# Mutations in a minibinder against a molybdopterin dehydrogenase FAD-binding protein

The target was a molybdopterin dehydrogenase FAD-binding protein from the TACK group, possibly a single domain of it.

Target sequence: MFYRIPEVKYHRPASLEEALELLGKLSGKARILAGGTDLVLDLKIKRYDVSDLIDVSGLKELKYITDEGGVLRIGALTTIQEIADSTIVAEKTPLLKKAAEEFAYWQVRNIATIGGNLCNASPAADTAPPLMVHEAWVRAVSMDGERRIPLKEFFKGPRTTALKPNEILAEVSIPYSQGEAWRYAYHKLGRRRGHDISVVSIAVAVRVEEGVFRDVRIALGSVAPTPVRAWSVEEELKGREASVENINRAVEKITGDIKPISDARASAEYRLHVSKELLRDMLTGLVEGGRR

Starting binder: SKKEAFREFLKDLAQEAKQEIGGMDGDTRAELLEELKEDLKYLEENPSNDVLMGLILVVIIQILRSMGMDEEAEEMEERLEEVMN

A model of the two together, with the target as the first chain:
């Protein structure tokens, strides 16, 4: 019943350097704000344990999409709509484009940023499965320098990331293959009324050569405390004939890869069931659609 | 200025909140509204927290609008303008 609500100060630094200096001084007492951070949820759970809000949304130096031949670099403040509209993203990282197009409605896509979406660390973060399949990494910056964090190591739990208290996520980097024939599928299942929050989301990329799965990458959202790769399913498929029989056997391994929970949107049992069936259909479609 | 920047941030927050609140069922919205009204009452008794008041008022306004309570939303919009001055 009785809690103390701290006095909260709002800051809008003019540069990344200024933001980092301020964050370093306020380490552990500040929260970074950008489009796509879920502040409503924080108010609902009464997370008032910060004294300072640092709004980085105006830092234009973090808004870019750059192709460096084999790697796309996306600034953390690039909006979801800018990603959805990018021909470079469509050509080089099509899973990310598909997820961006299905992210919210257009007004929110013009505010939400890729950095805000990742740092919010929702189990349902729509950009995370495509980025994990593409084996993306993030660049975290501080006054002490910078480091790369593979996205598969970035999420530590619901609303929890590998960022240190003095770090800002500055960039998402996405390697893409040149000359390899990858096939991609993305699916976001929502409730009939749950238009923007998924019951499950799945991103799949396969490379099939001579009827064999040469590589398989599968990532899921909303079915574990963090976005996850389906390592057990991938391992069962890699190096095997790209057949319905092998797909059917492999998708049964998903029980080792996900840990769904029950909530207002769906039961854990339903999420497990639909994850398996959707993945089966997606893999089958990629094998059949890739012919000729 | 800081105030102008914060006003622009609150406009963006209102759009994101509208979508998130629109996805809530009625019981969840009603519970959140009551909790935020209690927080607002506490903050009004402790007047040095305009930033948090602004954040809470924006979310309250979106909940009230989603419930068709437009007159009450207008009252809260007037309060928000007072806080931002």
């Amino acid at each position: 019943m009785f809690y103390r609500i701290p006095e909260v100060k709002y800051h809008r630094p003019a540069s990344l350097e200024e933001a980092l200096e301020l964050l370093g001084k306020l380490s552990g007492k500040a929260r970074i704000l950008a489009g796509g951070t879920d502040l409503v949820l924080d108010l609902k759970i009464k997370r008032y344990d910060v004294s300072d809000l640092i709004d980085v949304s105006g830092l234009k130096e973090l808004k870019y999409i750059t192709d460096e031949g084999g790697v796309l670099r996306i600034g953390a403040l690039t909006t979801i709509q800018e990603i959805a509209d990018s021909t470079i993203v469509a050509e080089k990282t099509p899973l990310l484009k598909k997820a961006a197009e299905e992210f919210a409605y257009w007004q929110v896509r013009n505010i939400a940023t890729i950095g805000g979406n990742l740092c919010n660390a929702s189990p349902a973060a729509d950009t995370a499965p495509p980025l994990m399949v593409h084996e993306a990494w993030v660049r975290a910056v501080s006054m002490d320098g910078e480091r790369r964090i593979p996205l598969k190591e970035f999420f530590k739990g619901p609303r929890t990331t590998a960022l240190k208290p003095n770090e800002i996520l500055a960039e998402v980097s996405i390697p893409y293959s040149q000359g390899e024939a990858w096939r991609y599928a993305y699916h976001k299942l929502g409730r009939r009324r749950g238009h923007d929050i998924s019951v499950v989301s799945i991103a799949v990329a396969v490379r099939v050569e001579e009827g064999v799965f040469r590589d398989v990458r599968i990532a899921l959202g909303s079915v574990a405390p963090t976005p996850v790769r389906a390592w057990s399913v991938e391992e069962e498929l890699k190096g095997r004939e790209a057949s319905v029989e092998n797909i059917n056997r492999a998708v049964e391994k998903i029980t080792g890869d996900i840990k769904p929970i029950s909530d207002a949107r769906a039961s854990a049992e339903y999420r497990l069931h639909v994850s398996k069936e959707l993945l089966r259909d997606m893999l089958t479609g990629l094998v059949e659609g890739g012919r000729r | 200025s800081k105030k102008e920047a914060f006003r622009e941030f609150l406009k963006d927050l209102a759009q994101e909140a509208k979508q998130e609140i629109g996805g809530m069922d009625g019981d969840t919205r009603a519970e959140l509204l009551e909790e935020l009204k209690e927080d607002l009452k506490y903050l009004e008794e402790n007047p040095s927290n305009d930033v948090l008041m602004g954040l809470i008022l924006v979310v309250i306004i979106q909940i009230l609008r989603s419930m068709g309570m437009d007159e009450e939303a207008e009252e809260m919009e007037e309060r928000l303008e007072e806080v931002m001055n």

All structures and binding outcomes described here were computed predictions, and none was measured experimentally.

## Round 1: A5→Y/Q15→S

The mutations A5→Y/Q15→S, both in binder helix 1, left the prediction about level with the starting design, which remained the template. A5 had packed against target R12 and made a backbone hydrogen bond to target Y10. Tyrosine kept both and added packing on Y10. Q15 had rested on target I111, which the shorter serine only grazed. The gain and loss may have cancelled, or neither may have mattered much.

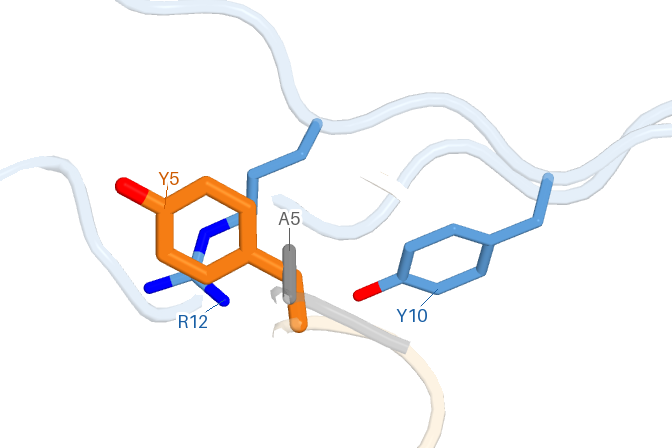
Binder A5→Y beside target Y10 and R12, with the old side chain in gray, the new one in orange and target residues in blue. In every panel, a dashed line is a polar contact in that particular model; some don't hold up in repeat predictions, and the text doesn't count them.

## Round 2: D39→N/S48→W

With D39→N/S48→W, the design came out far behind in the prediction and was discarded. In helix 2, D39 had formed a salt bridge with target K46 and hydrogen bonds to target Y3 and Y48. Asparagine has a similar shape but lacks the charge for that bridge. Tryptophan added bulk at a loop position that had only brushed target E7. The variant could not be placed reliably on the target, and either mutation could have been responsible.

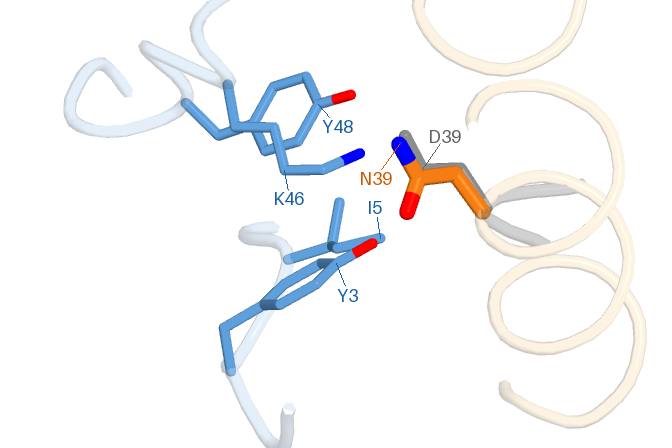
Binder D39→N, overlaid on the template's pose, with target Y3, I5, K46 and Y48.

## Round 3: L32→F/E35→D

The modelled interface improved with L32→F/E35→D, both in helix 2, and this design became the template. L32 had packed against target K44, and phenylalanine extended that contact to target V40. E35 had lain at the fringe of target K44 and K46, while aspartate remained marginally near K46 alone. Binder M24 also settled against K44, although binder V59 lost its packing on target V40 and L43. Broader nonpolar coverage by the ring was a plausible source of the gain, but it was not tested alone.

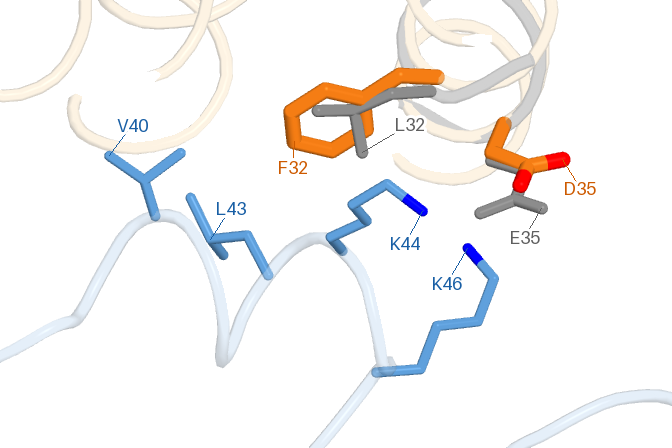
Binder L32→F/E35→D with target V40, L43, K44 and K46.

## Round 4: K2→Q/L52→R

K2→Q/L52→R came out ahead in the prediction and was carried forward as the template. At the start of helix 1, K2 had hardly reached target Y10, whereas glutamine hydrogen-bonded to the backbone of target R12. In helix 3, L52 had packed on target Y48. Arginine kept that contact, added target I5 and V8, and hydrogen-bonded to the backbone of target P6 and V50. Binder F32 also reached target L43.

Arginine can lay its aliphatic stem along nonpolar residues while its tip donates hydrogen bonds to exposed carbonyls, which seemed to suit this loop region. Both mutations added backbone bonds, however, so the credit could not be divided.

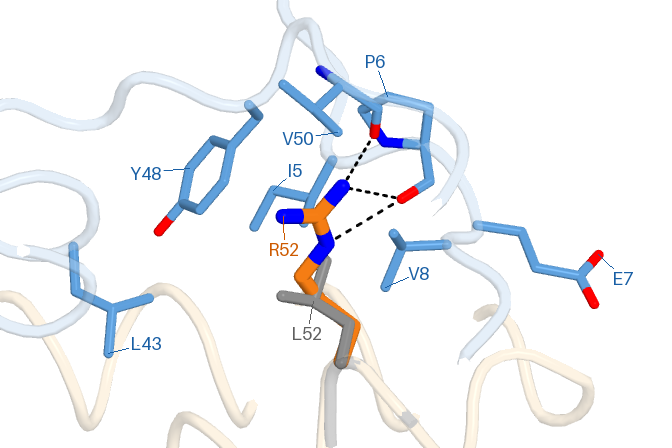
Binder L52→R among target I5, P6, E7, V8, L43, Y48 and V50.

## Round 5: D12→R/E16→A

The modelled interface deteriorated with D12→R/E16→A, both in helix 1, and the template was retained. Arginine preserved the packing of D12 on target I111 and added a salt bridge to target D55 and a hydrogen bond to target S57. E16 had hydrogen-bonded to the backbone of target G36 and packed on G36 and I111, whereas alanine touched only target T37. Binder Q19 also lost its bond to the backbone of target Y105. These losses may have outweighed the new polar contacts.

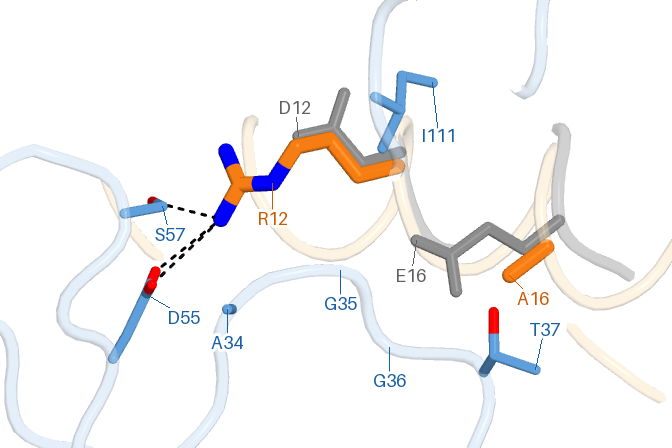
Binder D12→R/E16→A with target A34, G35, G36, T37, D55, S57 and I111.

## Round 6: D12→E/L43→W

D12→E/L43→W fell far behind the template in the prediction and was dropped. Glutamate packed on target I111 as aspartate had. In helix 2, L43 had packed on target I5, while tryptophan lay against target R4 and hydrogen-bonded to the I5 backbone. Nearby, binder Y42 lost I5 and binder D39 lost its bond to target Y48, and in helix 1 E16 left I111. Binder R52 and I56 gained contacts with I5. The large indole may have disturbed the fit around this loop, although the mixed changes did not fully explain so large a decline.

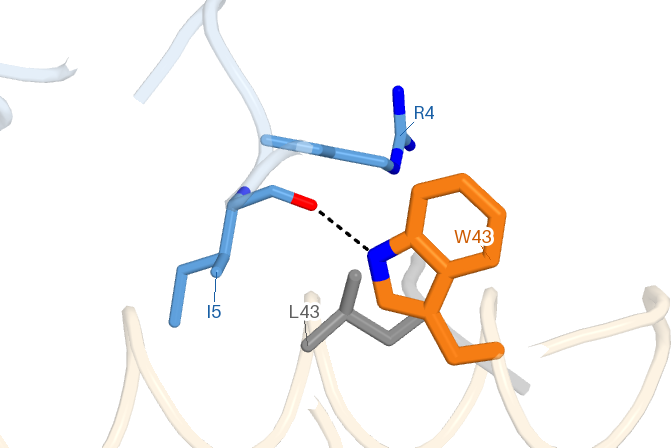
Binder L43→W beside target R4 and I5.

## Round 7: A5→W/M24→D

After A5→W/M24→D, the modelled interface deteriorated sharply, leaving the template unchanged. No dependable binding pose emerged. A5 had sat against target Y10 and R12, and M24, in the loop after helix 1, had been in light contact with target K44. Because tyrosine had been tolerated at position 5, an aromatic ring alone was an unlikely explanation. The still larger tryptophan, or the exchange of a nonpolar methionine for a short acid, might have been the cause.

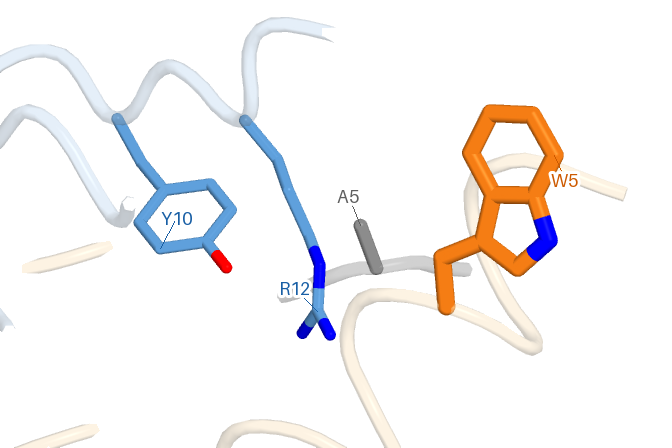
Binder A5→W, superimposed on the template's pose, with target Y10 and R12.

## Round 8: E16→L/R52→I

The prediction barely moved with E16→L/R52→I, and the template stood. Leucine gave up the hydrogen bond from E16 to target G36 but packed against target G36, T37, V108 and I111. Isoleucine retained the packing of R52 on target I5 and V8, while losing target Y48 and the backbone bonds. Better nonpolar contact at position 16 may have offset the losses at 52. Alternatively, neither set of hydrogen bonds was essential as long as a sizeable side chain occupied each site.

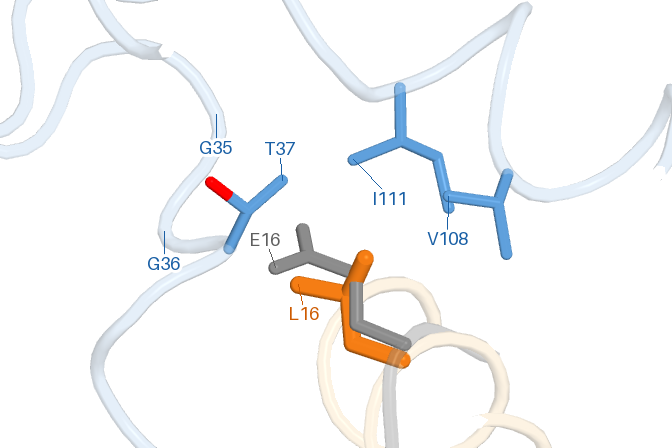
Binder E16→L with target G35, G36, T37, V108 and I111.

## Round 9: F6→V/D39→Y

F6→V/D39→Y put the design far behind in the prediction, and it was set aside. The variant had no trustworthy placement on the target. F6, in helix 1, had packed against target Y10, which a short valine would reach less easily. D39 had packed on target I5, paired with target K46 and hydrogen-bonded to target Y48. Both a small and a large neutral replacement for D39 had now accompanied steep declines. This suggested a need for its charge, although each came with a second mutation.

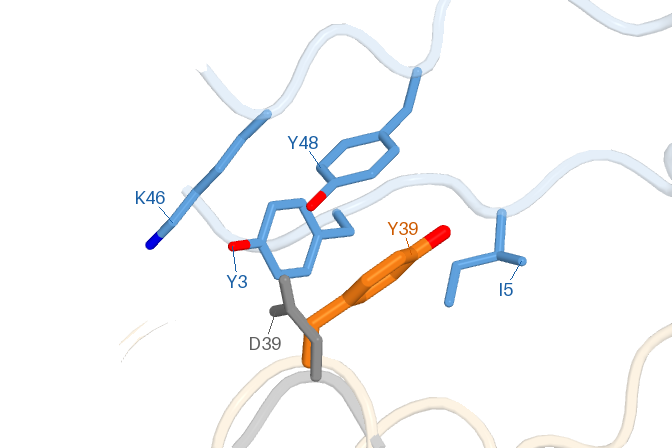
Binder D39→Y with target Y3, I5, K46 and Y48.

## Round 10: Q2→R/I56→R

A large deterioration of the modelled interface followed Q2→R/I56→R, so the template was kept. Q2 had bonded to the backbone of target R12, and I56, in helix 3, had only skirted target L43 and Y48. The variant's pose was too uncertain to assign new contacts. Arginine at 56 may have brought charge into a nonpolar region. Repulsion between position 2 and target R12 was also possible, though the starting design had accommodated lysine there.

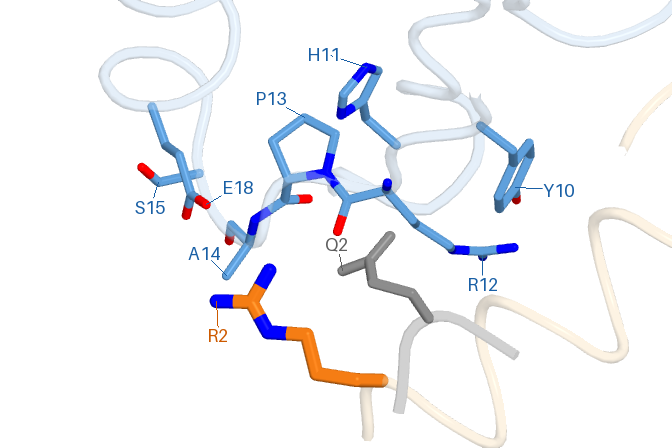
Binder Q2→R, placed on the template's pose, with target Y10, H11, R12, P13, A14, S15 and E18.

## Round 11: L13→F/Q19→Y

With L13→F/Q19→Y, both in helix 1, the design came out ahead in the prediction and replaced the template. L13 had by then only grazed target L39 and V40, whereas phenylalanine packed against both. Q19 had packed on target A104, Y105 and V108 and bonded to the backbone of Y105 and target H195. Tyrosine kept that packing and the H195 bond, added packing on H195, and bonded to Y105 through its own backbone. Binder A5 lost its backbone bond to target Y10. The rings probably filled space that the smaller residues had left open, though their separate contributions were unknown.

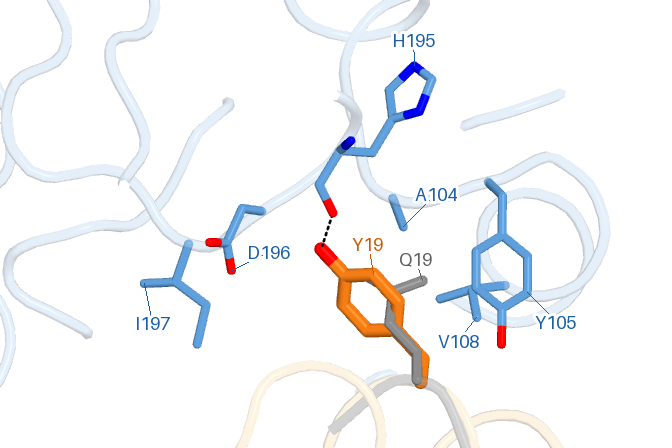
Binder Q19→Y with target A104, Y105, V108, H195, D196 and I197.

## Round 12: Q15→R/L55→Q

The modelled interface deteriorated greatly with Q15→R/L55→Q, and neither mutation was kept. Q15 had packed on target I111, but arginine found no stable partner. In helix 3, L55 had lain loosely against target L39, L43 and L53, and glutamine stayed only faintly in touch with L39. Binder M24 lost target K44, and binder R52 lost its bond to target P6. Serine at 15 had been tolerated, so losing I111 alone seemed insufficient. The added charge, or a polar amide facing the target's leucines, may have mattered more.

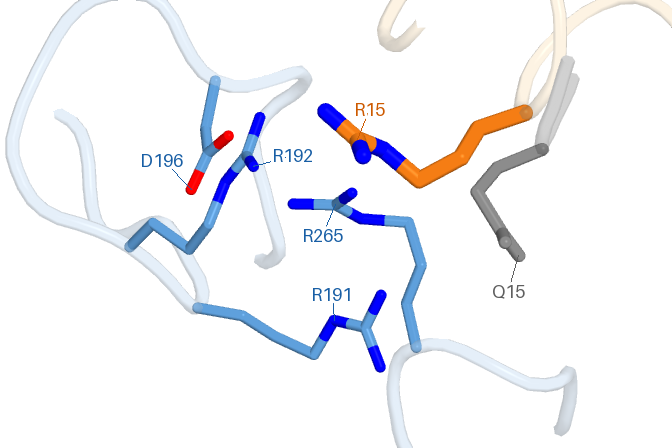
Binder Q15→R, with the old binder overlaid on the new pose, alongside target R191, R192, D196 and R265.

## Round 13: A5→K/F32→W

A5→K/F32→W came out roughly even in the prediction and did not displace the template. Lysine packed on target R12 as alanine had, and tryptophan covered the same target V40, L43 and K44 as phenylalanine. Binder E8 gained a salt bridge with R12 and binder L55 packed on target L39 and L43, but binder D39 lost its bond to target Y48. Both positions appeared to have room for larger side chains without clear benefit.

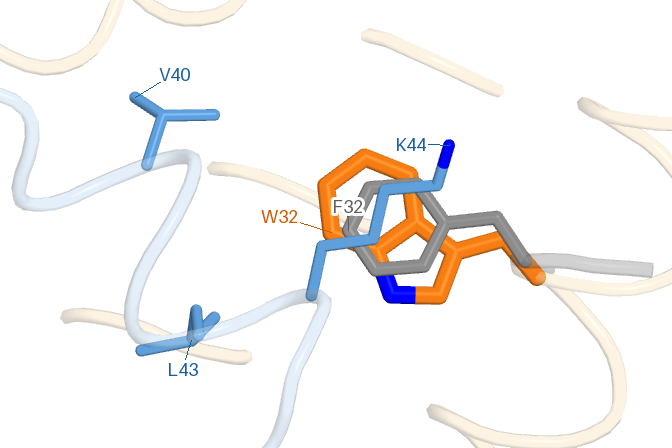
Binder F32→W against target V40, L43 and K44.

## Round 14: F9→Y/E16→A

The design carrying F9→Y/E16→A came out behind in the prediction and was not pursued. In helix 1, F9 had packed on target Y10, L33 and L39. Tyrosine lost L39, perhaps because its hydroxyl suited this nonpolar site poorly. Alanine at 16 touched target G36 and T37 but lost the G36 hydrogen bond and the packing on target I111. Alanine had now featured in two declines, whereas leucine had been tolerated, hinting that reach mattered more than charge at this position.

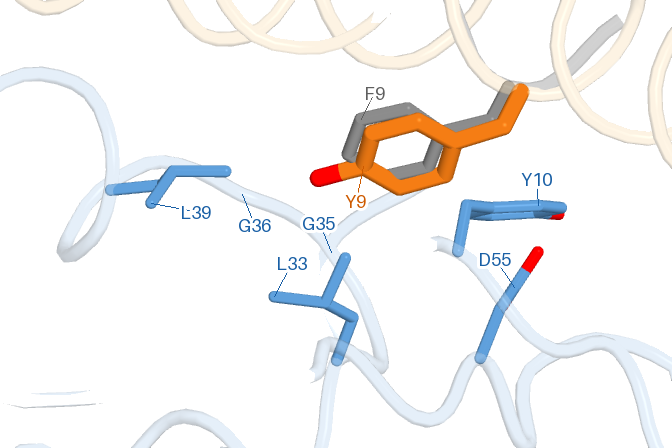
Binder F9→Y with target Y10, L33, G35, G36, L39 and D55.

## Round 15: K18→R/T28→I

The modelled interface was essentially unaffected in quality by K18→R/T28→I, and the template stayed. K18, in helix 1, had brushed target Y105, and arginine made no lasting contact. In helix 2, isoleucine remained as peripheral to target K44 as threonine had been and just reached target A264. Binder D25 gained a salt bridge with target R191, and binder R52 bonded to the backbone of target Y48, without evident advantage.

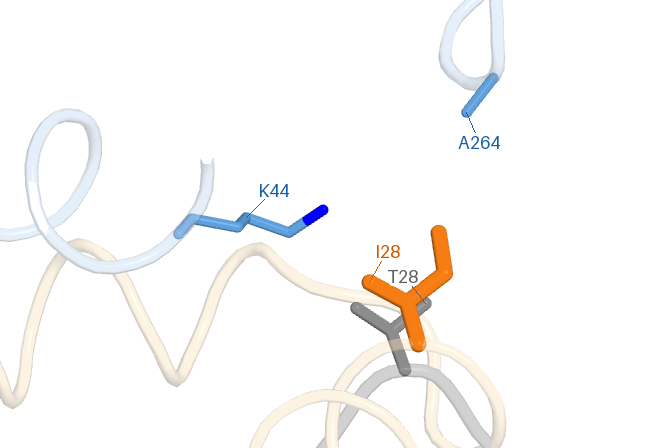
Binder T28→I near target K44 and A264.

## Final design: K2→Q/L13→F/Q19→Y/L32→F/E35→D/L52→R

The best design combined the mutations of rounds 3, 4 and 11. It came out far ahead of the starting binder in the prediction, with a confidently modelled interface.

Final binder: SQKEAFREFLKDFAQEAKYEIGGMDGDTRAEFLEDLKEDLKYLEENPSNDVRMGLILVVIIQILRSMGMDEEAEEMEERLEEVMN

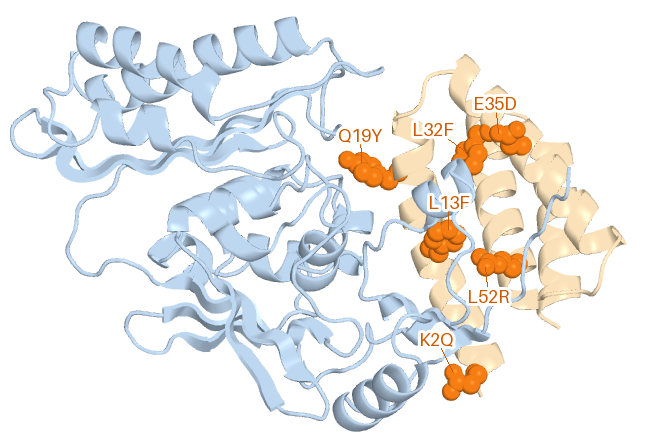
The final complex, with the target in pale blue, the binder in pale orange and side chains differing from the start as orange spheres.

## What the predictions favored

The predictions favored aromatic binder residues over the target's nonpolar surface: F6 and F9 around target Y10, L33 and L39, F13 on target L39 and V40, and phenylalanine or tryptophan at 32 over target V40, L43 and K44. Binder Y19 suited the site formed by target A104, Y105, V108 and H195. Position 16 appeared to need a side chain long enough to reach target I111, either glutamate or leucine.

Around the target's N-terminal loop, the favored binder arrangement placed Y42 and L43 on target I5, with an acidic D39 paired with target K46. Binder R52 and Q2 supplied hydrogen bonds to the target backbone, although isoleucine at 52 was tolerated alongside leucine at 16.

The predictions argued against a neutral residue at binder position 39, alanine at 16, tryptophan at 43, and polar or charged replacements for L55 and I56. New salt bridges at the periphery brought no evident gain. Because mutations were always tested in pairs, these preferences for individual positions remained inferences.